A binder for this site has to cover a largely oily patch of helix and loop while accommodating the polar and charged groups set among it. Burying nonpolar surface can drive association, but burying a charge without a partner carries a cost. The target is a response regulatory domain-containing protein from the Rhizobium/Agrobacterium group, and the binder is a 94-residue helical minibinder. All structures and outcomes here are computed rather than measured.

Target sequence: MDIDVQKDRTIVAIAADDAMLRSLAFALGVEGFHVLGCASWRAARPLIAGSVCVIVDVDICRKDADARRSLEDSANRIIVLTDGMPSPEAARNHRLVAKPLEGSDILAEVDRFRRALGTNT

Starting binder: NFFEDLFKELLRIGKKMVENAGDMKKLKKIVREFGRVIVNKVPFPLLLPGKKLFNEVVSVVEDVIKGASKKRAIKRIKKLIKEFVKEIKKELSQ

Computed backbone of the complex, before any changes:
């Protein structure tokens, strides 16, 4: 059964932890989102423009200066998964979801970006 | 209690899947309902066991679509849910 994947249903998820990527893919997949999992910011970069939003583990932001710079650009539509430790990310241009994660919190932030795309059309 | 309620809710929806295996439009909605119970009730660190249950139950329903017994399918689903709830209960106990 082929499902035609639309831009407003595609999410890029970035984390070094594969179990986290698979859990995000399952939780978001239940609501009809297609999750593209990446282990690094570099791997994710070409996929961002075609997505509703980006979900990125804060550990990626700590390790990658390009990721940190990307947090300042609201056009990237970024949700950062935070761990309660001090972090270089700015709250101004992105959304935060604190660990331990709950599926409803993640879905709420994703839906915020999805709705924003719909109002521009 | 939480575990008994989780078992009962998942089983109710699993039975609905089997009974509606011949109606793809209804079945898709019911399958999503099953996944939603897992995502909303199971803590995120335990979602991979939940995904495993989801896939196993869907596989049993696919067998029904191919002609497997509905009665046997419900028994299989009940066993899968029972094992899952036992695993969740164990992992949530320190």
């Amino acid at each position: 059964m082929d499902i035609d994947v639309q831009k407003d249903r595609t999410i890029v998820a970035i984390a070094a932890d594969d179990a986290m990527l698979r859990s995000l893919a399952f939780a978001l997949g239940v609501e009809g989102f297609h999750v593209l999992g990446c282990a690094s910011w570099r791997a994710a970069r070409p996929l961002i423009a075609g997505s509703v939003c980006v979900i990125v583990d804060v550990d990626i932001c700590r390790k990658d200066a390009d990721a940190r710079r990307s947090l300042e650009d609201s056009a990237n539509r970024i949700i950062v998964l935070t761990d309660g430790m001090p972090s270089p990310e700015a709250a101004r241009n992105h959304r935060l979801v604190a660990k331990p994660l709950e599926g409803s919190d993640i879905l709420a932030e994703v839906d915020r970006f999805r709705r924003a795309l719909g109002t521009n059309t | 209690n939480f575990f008994e309620d989780l078992f009962k809710e998942l089983l109710r929806i699993g039975k609905k899947m089997v009974e509606n295996a011949g109606d793809m439009k209804k079945l898709k909605k019911i399958v999503r309902e099953f996944g939603r119970v897992i995502v909303n009730k199971v803590p995120f660190p335990l979602l991979l066991p939940g995904k495993k249950l989801f896939n196993e139950v869907v596989s049993v329903v696919e067998d029904v679509i191919k002609g497997a017994s509905k009665k046997r399918a419900i028994k299989r689903i009940k066993k899968l849910i029972k094992e899952f709830v036992k695993e969740i209960k164990k992992e949530l106990s320190q």

From the binder's second helix, Arg32 and Arg36 reach target Val30 and Glu31, while Ile38 and Val39 meet target Phe26. From its third helix, Lys51 and Phe54 also touch that ring, and Phe44 and Leu48 lie beside target Ser23. This design is the first running best.

## Step 1: F44W + L48V

F44W + L48V is predicted to render the binder far less potent at binding the target. Binder Phe44 nestles against target Ser23, Leu24, Leu101 and Ile106. Tryptophan keeps these neighbours, adds target Ala27, Glu102 and Gly103, and makes a backbone hydrogen bond to Ser23. Binder Val48 retains target Arg22 but loses leucine's contacts with Ala19 and Ser23, while binder Leu47 picks up target Phe26. Extra contacts need not mean a better fit, though either edit could cause the loss.

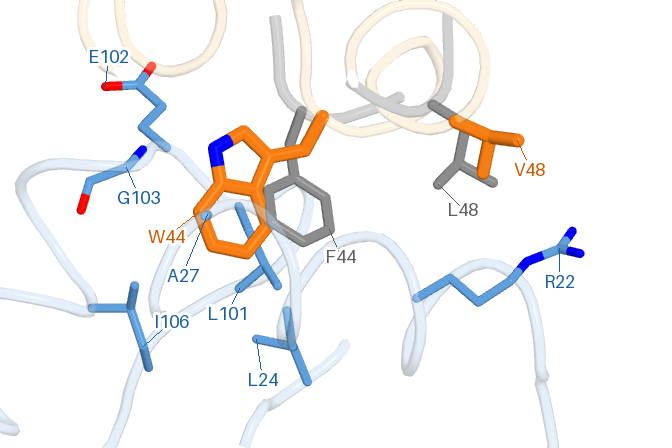
F44W + L48V, with old side chains in gray, new ones in orange and target residues, including Arg22, Leu24, Leu101 and Ile106, in blue. Dashes in these pictures mark polar contacts in a single prediction; the text counts only contacts that most of the models share.

## Step 2: I38M + F44K

I38M + F44K vs. the running best: far weaker predicted binding. Binder Ile38 lies against target Phe26 before the change, but the variant cannot be placed reliably, so its contacts are unknown. A likely problem is lysine's charge among the nonpolar side chains that surround binder position 44, although the methionine may contribute.

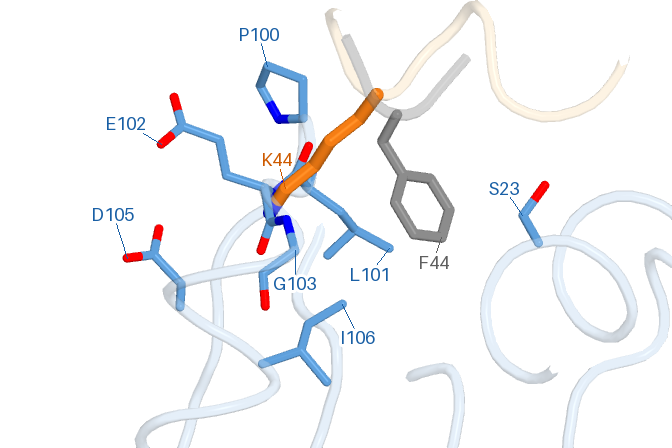
F44K laid onto the earlier design's pose, near target Ser23, Leu101 and Ile106.

## Step 3: P49Y

Against the running best, P49Y is predicted to give a better binder. Neither residue at this third-helix position keeps a contact with the target, so contacts do not explain the gain. Proline lacks the amide hydrogen used in helical hydrogen bonds, and replacing it may steady the helix bearing binder Phe44 and Leu48. P49Y is carried forward.

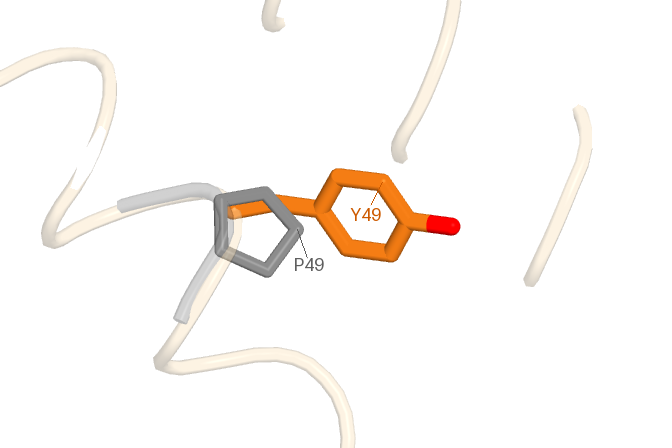
P49Y, with no target residue near enough to draw.

## Step 4: K28H + V39W

K28H + V39W renders the binder much less potent in the prediction. Binder position 28, in the second helix, has no lasting target contact either way. Binder Val39 fits against target Phe26, Ala27 and Val30, whereas tryptophan keeps only Ala27 and reaches toward Gly103. The large ring probably cannot occupy valine's snug place against the target helix.

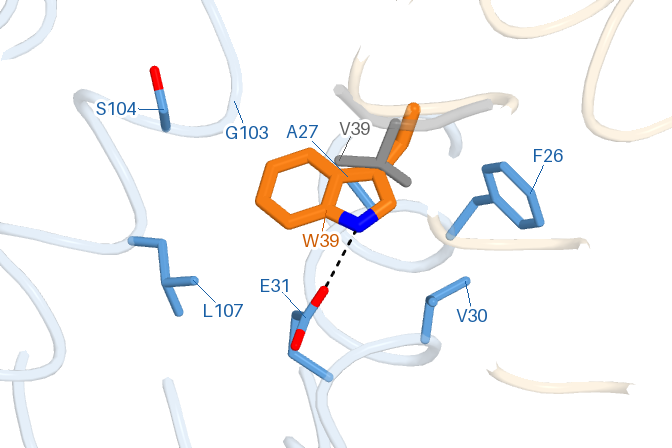
V39W near target Phe26, Ala27, Val30 and Gly103.

## Step 5: F44L + V58A

F44L + V58A vs. the running best: much weaker computed binding. Binder Leu44 still touches target Ser23, Leu24 and Leu101, and gains backbone hydrogen bonds to Ser23 and Leu101, but no longer reaches Ile106. Binder Pro45 now meets target Pro100, while binder Ile38 leaves target Phe26. Leucine may underfill the site, or V58A, which makes no regular target contact, may loosen the third helix's packing within the binder.

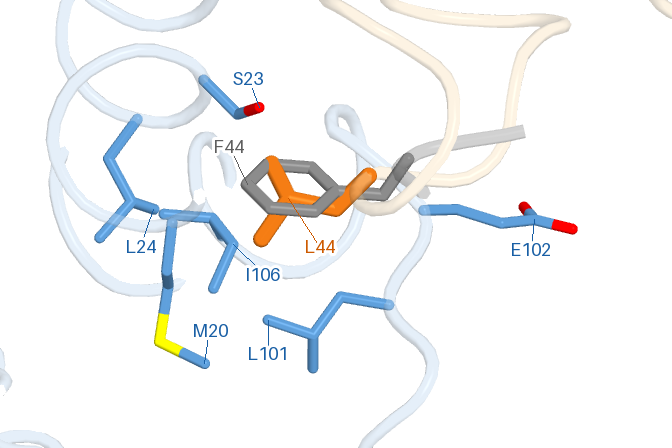
F44L near target Ser23, Leu24, Leu101 and Ile106.

## Step 6: K28R + F44Y

Against the running best, K28R + F44Y is predicted to leave a far poorer binder. Binder position 28 keeps its charge and stays out of the interface. Binder Tyr44 hydrogen-bonds to the backbone of target Met20 and retains Ser23 and Leu101, but loses Leu24 and Ile106. Satisfying the hydroxyl may draw the ring out of its nonpolar seat.

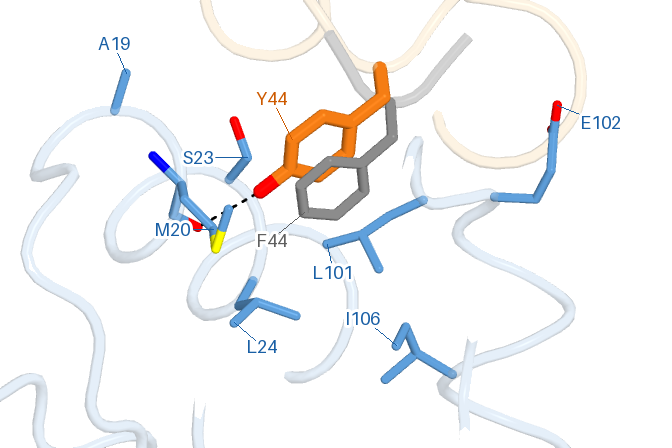
F44Y near target Met20, Ser23, Leu24, Leu101 and Ile106.

## Step 7: S69D

S69D is expected to render the binder neither appreciably more nor less potent. This binder loop position engages the target with neither serine nor aspartate, which may be why the added charge matters little. The edit is not kept.

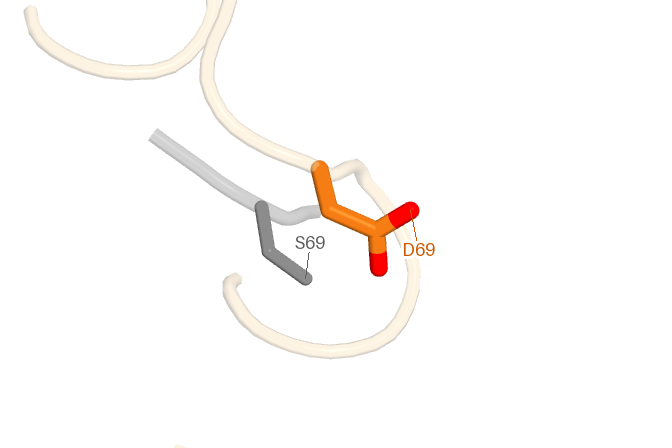
S69D, with no target residue within drawing range.

## Step 8: F54L + E62D

F54L + E62D vs. the running best: weaker, as modelled. Both edits lie in the binder's third helix, where position 62 has no stable target contact. Binder Leu54 touches target Phe26 just as phenylalanine does, so no lost partner explains the decline. Leucine may cover the ring less fully, or aspartate may support the helix less well than glutamate.

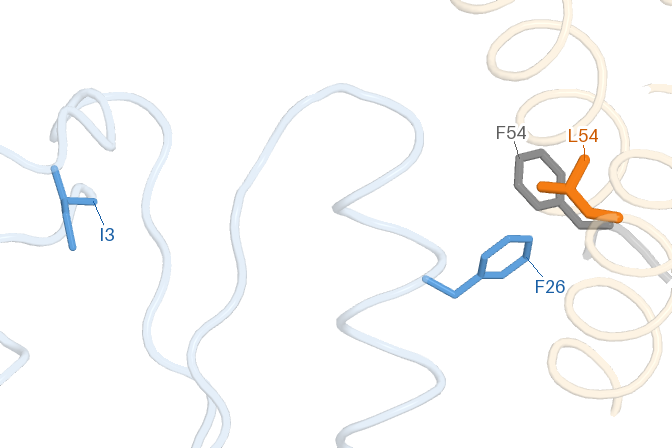
F54L near target Ile3 and Phe26.

## Step 9: L27I

Against the running best, L27I is predicted to leave binding essentially unchanged. Neither side chain at this second-helix position stays in contact with the target, and the swap preserves size and nonpolar character. The binder keeps Leu27.

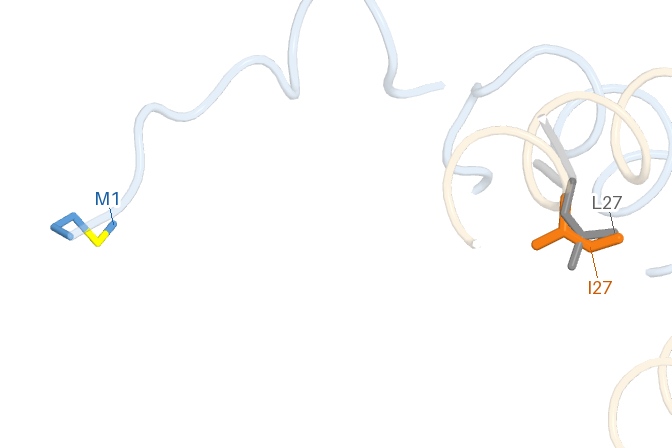
L27I with target Met1.

## Step 10: R32E

R32E renders the binder less potent, by the prediction. Binder Arg32 rests against target Val30 and hydrogen-bonds to its backbone, whereas glutamate only grazes that residue. Arginine can donate a hydrogen bond to a backbone carbonyl and a carboxylate cannot, which plausibly accounts for the loss.

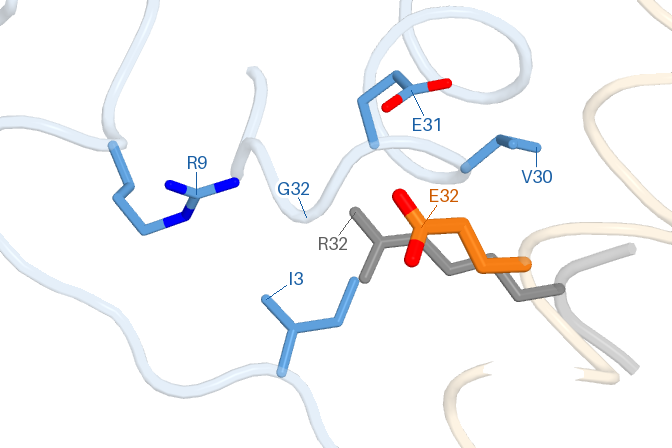
R32E near target Arg9, Val30, Glu31 and Gly32.

## Step 11: K16E + K51A

K16E + K51A vs. the running best: weaker predicted binding. Binder position 16, in the first helix, remains outside the interface. Binder Ala51 still touches target Phe26, but a methyl group offers an aromatic ring less than lysine's long chain and positive tip can. That may be the cost, although the charge reversal at position 16 cannot be excluded.

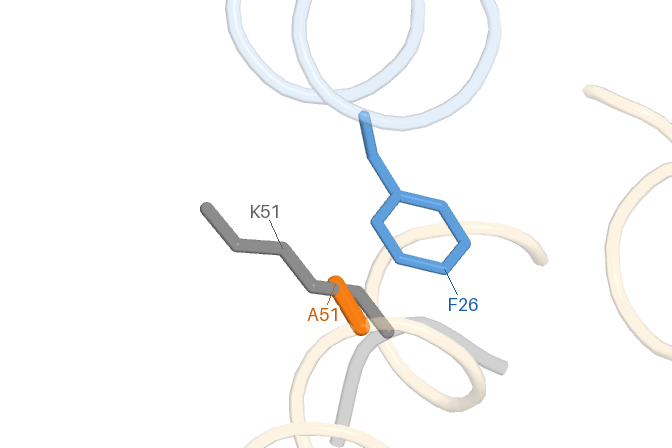
K51A beside target Phe26.

## Step 12: R36Y

Against the running best, R36Y is predicted to make a much poorer binder. Binder Arg36 lies along target Glu31 and forms a salt bridge with it. Tyrosine merely brushes target Val30 and Glu31 and has no positive charge to offer. So large a loss from a single edit suggests that this charge pair is an important anchor.

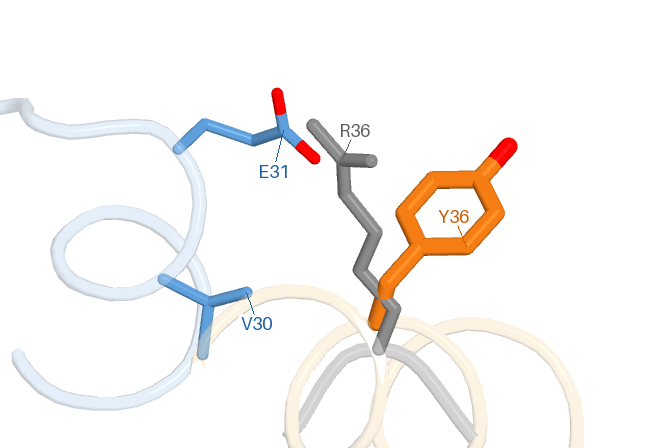
R36Y beside target Val30 and Glu31.

## Step 13: K51S

K51S is computed to render the binder less potent. Serine, like lysine, contacts target Phe26, but it is short and uncharged. This edit isolates binder position 51 and agrees with the alanine result, suggesting that lysine's length, its charge or both matter beyond simply touching the ring.

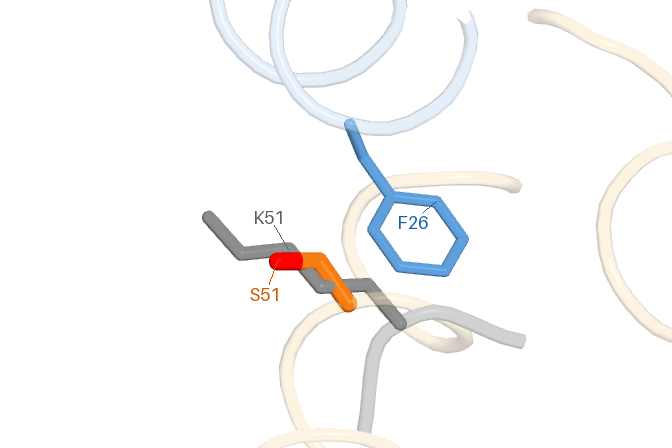
K51S beside target Phe26.

## Step 14: P45D + V85I

P45D + V85I vs. the running best: stronger predicted binding. Neither binder position holds a target contact before or after, so the interface offers no direct explanation. Aspartate often suits the beginning of a helix and may do so in the third, next to binder Phe44, while isoleucine may improve packing around the fourth. Their effects cannot be separated, and both join P49Y in the running best.

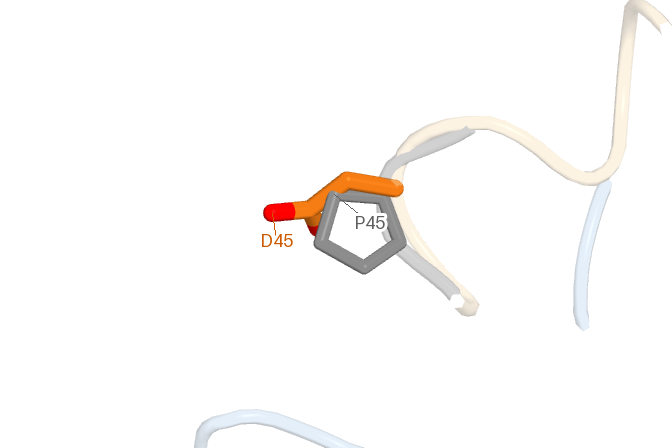
P45D, with no target residue close enough to show.

## Step 15: F44Q

Against the running best, F44Q is predicted to leave a far poorer binder. Glutamine retains target Leu101 but gives up Ser23, Leu24 and Ile106. A flexible polar amide seems a poor substitute for a flat hydrocarbon ring here. Because this edit comes alone, it is direct evidence that the predictions depend on binder position 44.

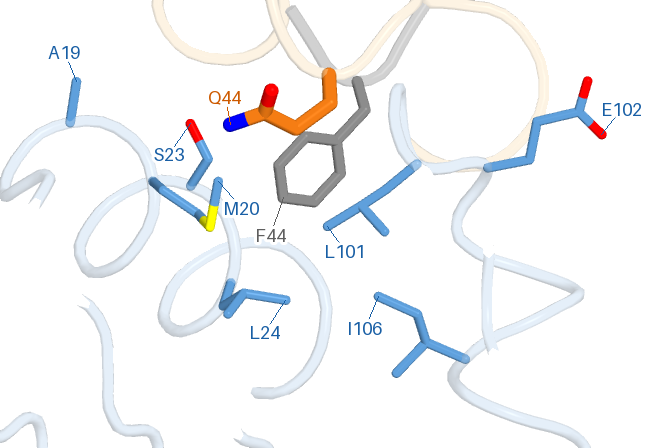
F44Q near target Ser23, Leu24, Leu101 and Ile106.

## Step 16: L48F

L48F renders the modelled binder far less potent. Binder Leu48 spans target Ala19, Arg22 and Ser23, but phenylalanine holds on to none of them, and binder Leu47 now meets target Ser23. The rigid ring probably fits this stretch of helix badly, despite being nonpolar too. The earlier valine also loses contacts, which points to a need for leucine's size and shape.

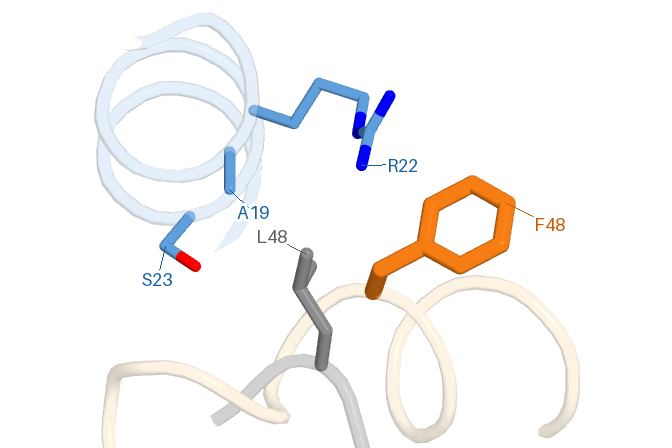
L48F near target Ala19, Arg22 and Ser23.

## Step 17: V39L + G50V

V39L + G50V vs. the running best: far weaker, as computed. Beforehand, binder Val39 sits against target Phe26, Ala27 and Val30, and binder Gly50 just skims Phe26. The variant has no dependable placement on the target. Both edits add bulk near the same ring, so crowding is plausible, but neither can be singled out.

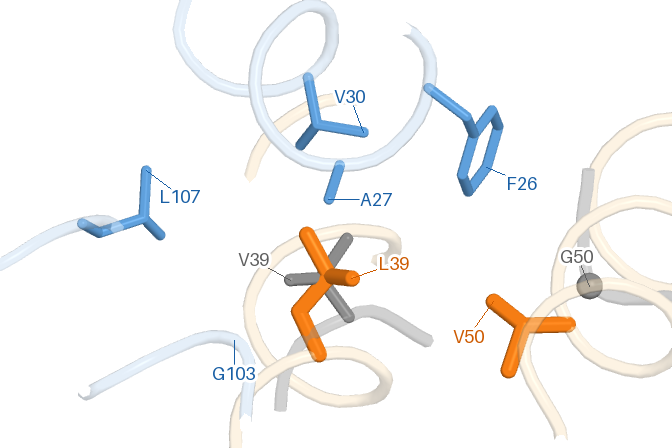
V39L + G50V near target Phe26, Ala27 and Val30.

## Step 18: N40Y + F54M

Against the running best, N40Y + F54M is predicted to leave binding about the same. In the binder's second helix, Asn40 has no regular target partner, while tyrosine hydrogen-bonds to target Glu31 and touches Ser104 and Leu107. Binder Met54 preserves the contact with target Phe26. A gain at one position may offset a loss at the other, or both may be neutral. Neither edit is kept.

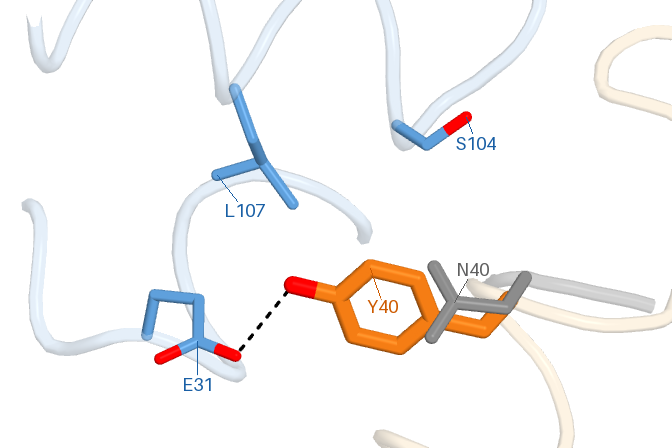
N40Y near target Glu31, Ser104 and Leu107.

## The design and its lessons

The overall best carries P45D + P49Y + V85I: NFFEDLFKELLRIGKKMVENAGDMKKLKKIVREFGRVIVNKVPFDLLLYGKKLFNEVVSVVEDVIKGASKKRAIKRIKKLIKEFIKEIKKELSQ

It is predicted to bind better than the start, through a confidently modelled interface made of the same contacts.

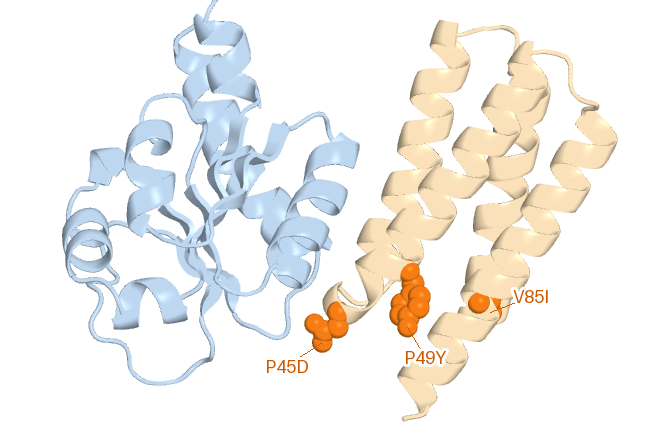
The whole final complex, with the target pale blue, the binder pale orange and the side chains of P45D, P49Y and V85I as orange spheres.

The predictions favor closely fitted nonpolar side chains on the binder: Phe44 against target Leu24, Leu101 and Ile106, Leu48 along target Ala19, Arg22 and Ser23, and a compact Val39 against target Phe26, Ala27 and Val30. Around target Phe26 they favor a long Lys51 with nonpolar Ile38 and Phe54, although binder positions 38, 39 and 54 are tested only in paired edits, and methionine at 54 is tolerated alongside N40Y. On the polar side, they favor binder Arg32 for the backbone of target Val30 and binder Arg36 for the charge of target Glu31.

They disfavor polar or resized replacements at binder position 44, extra bulk at 39 or 48, short side chains at 51, and removing either arginine. The predicted gains come from keeping this interface intact and editing helical positions that do not themselves grip the target.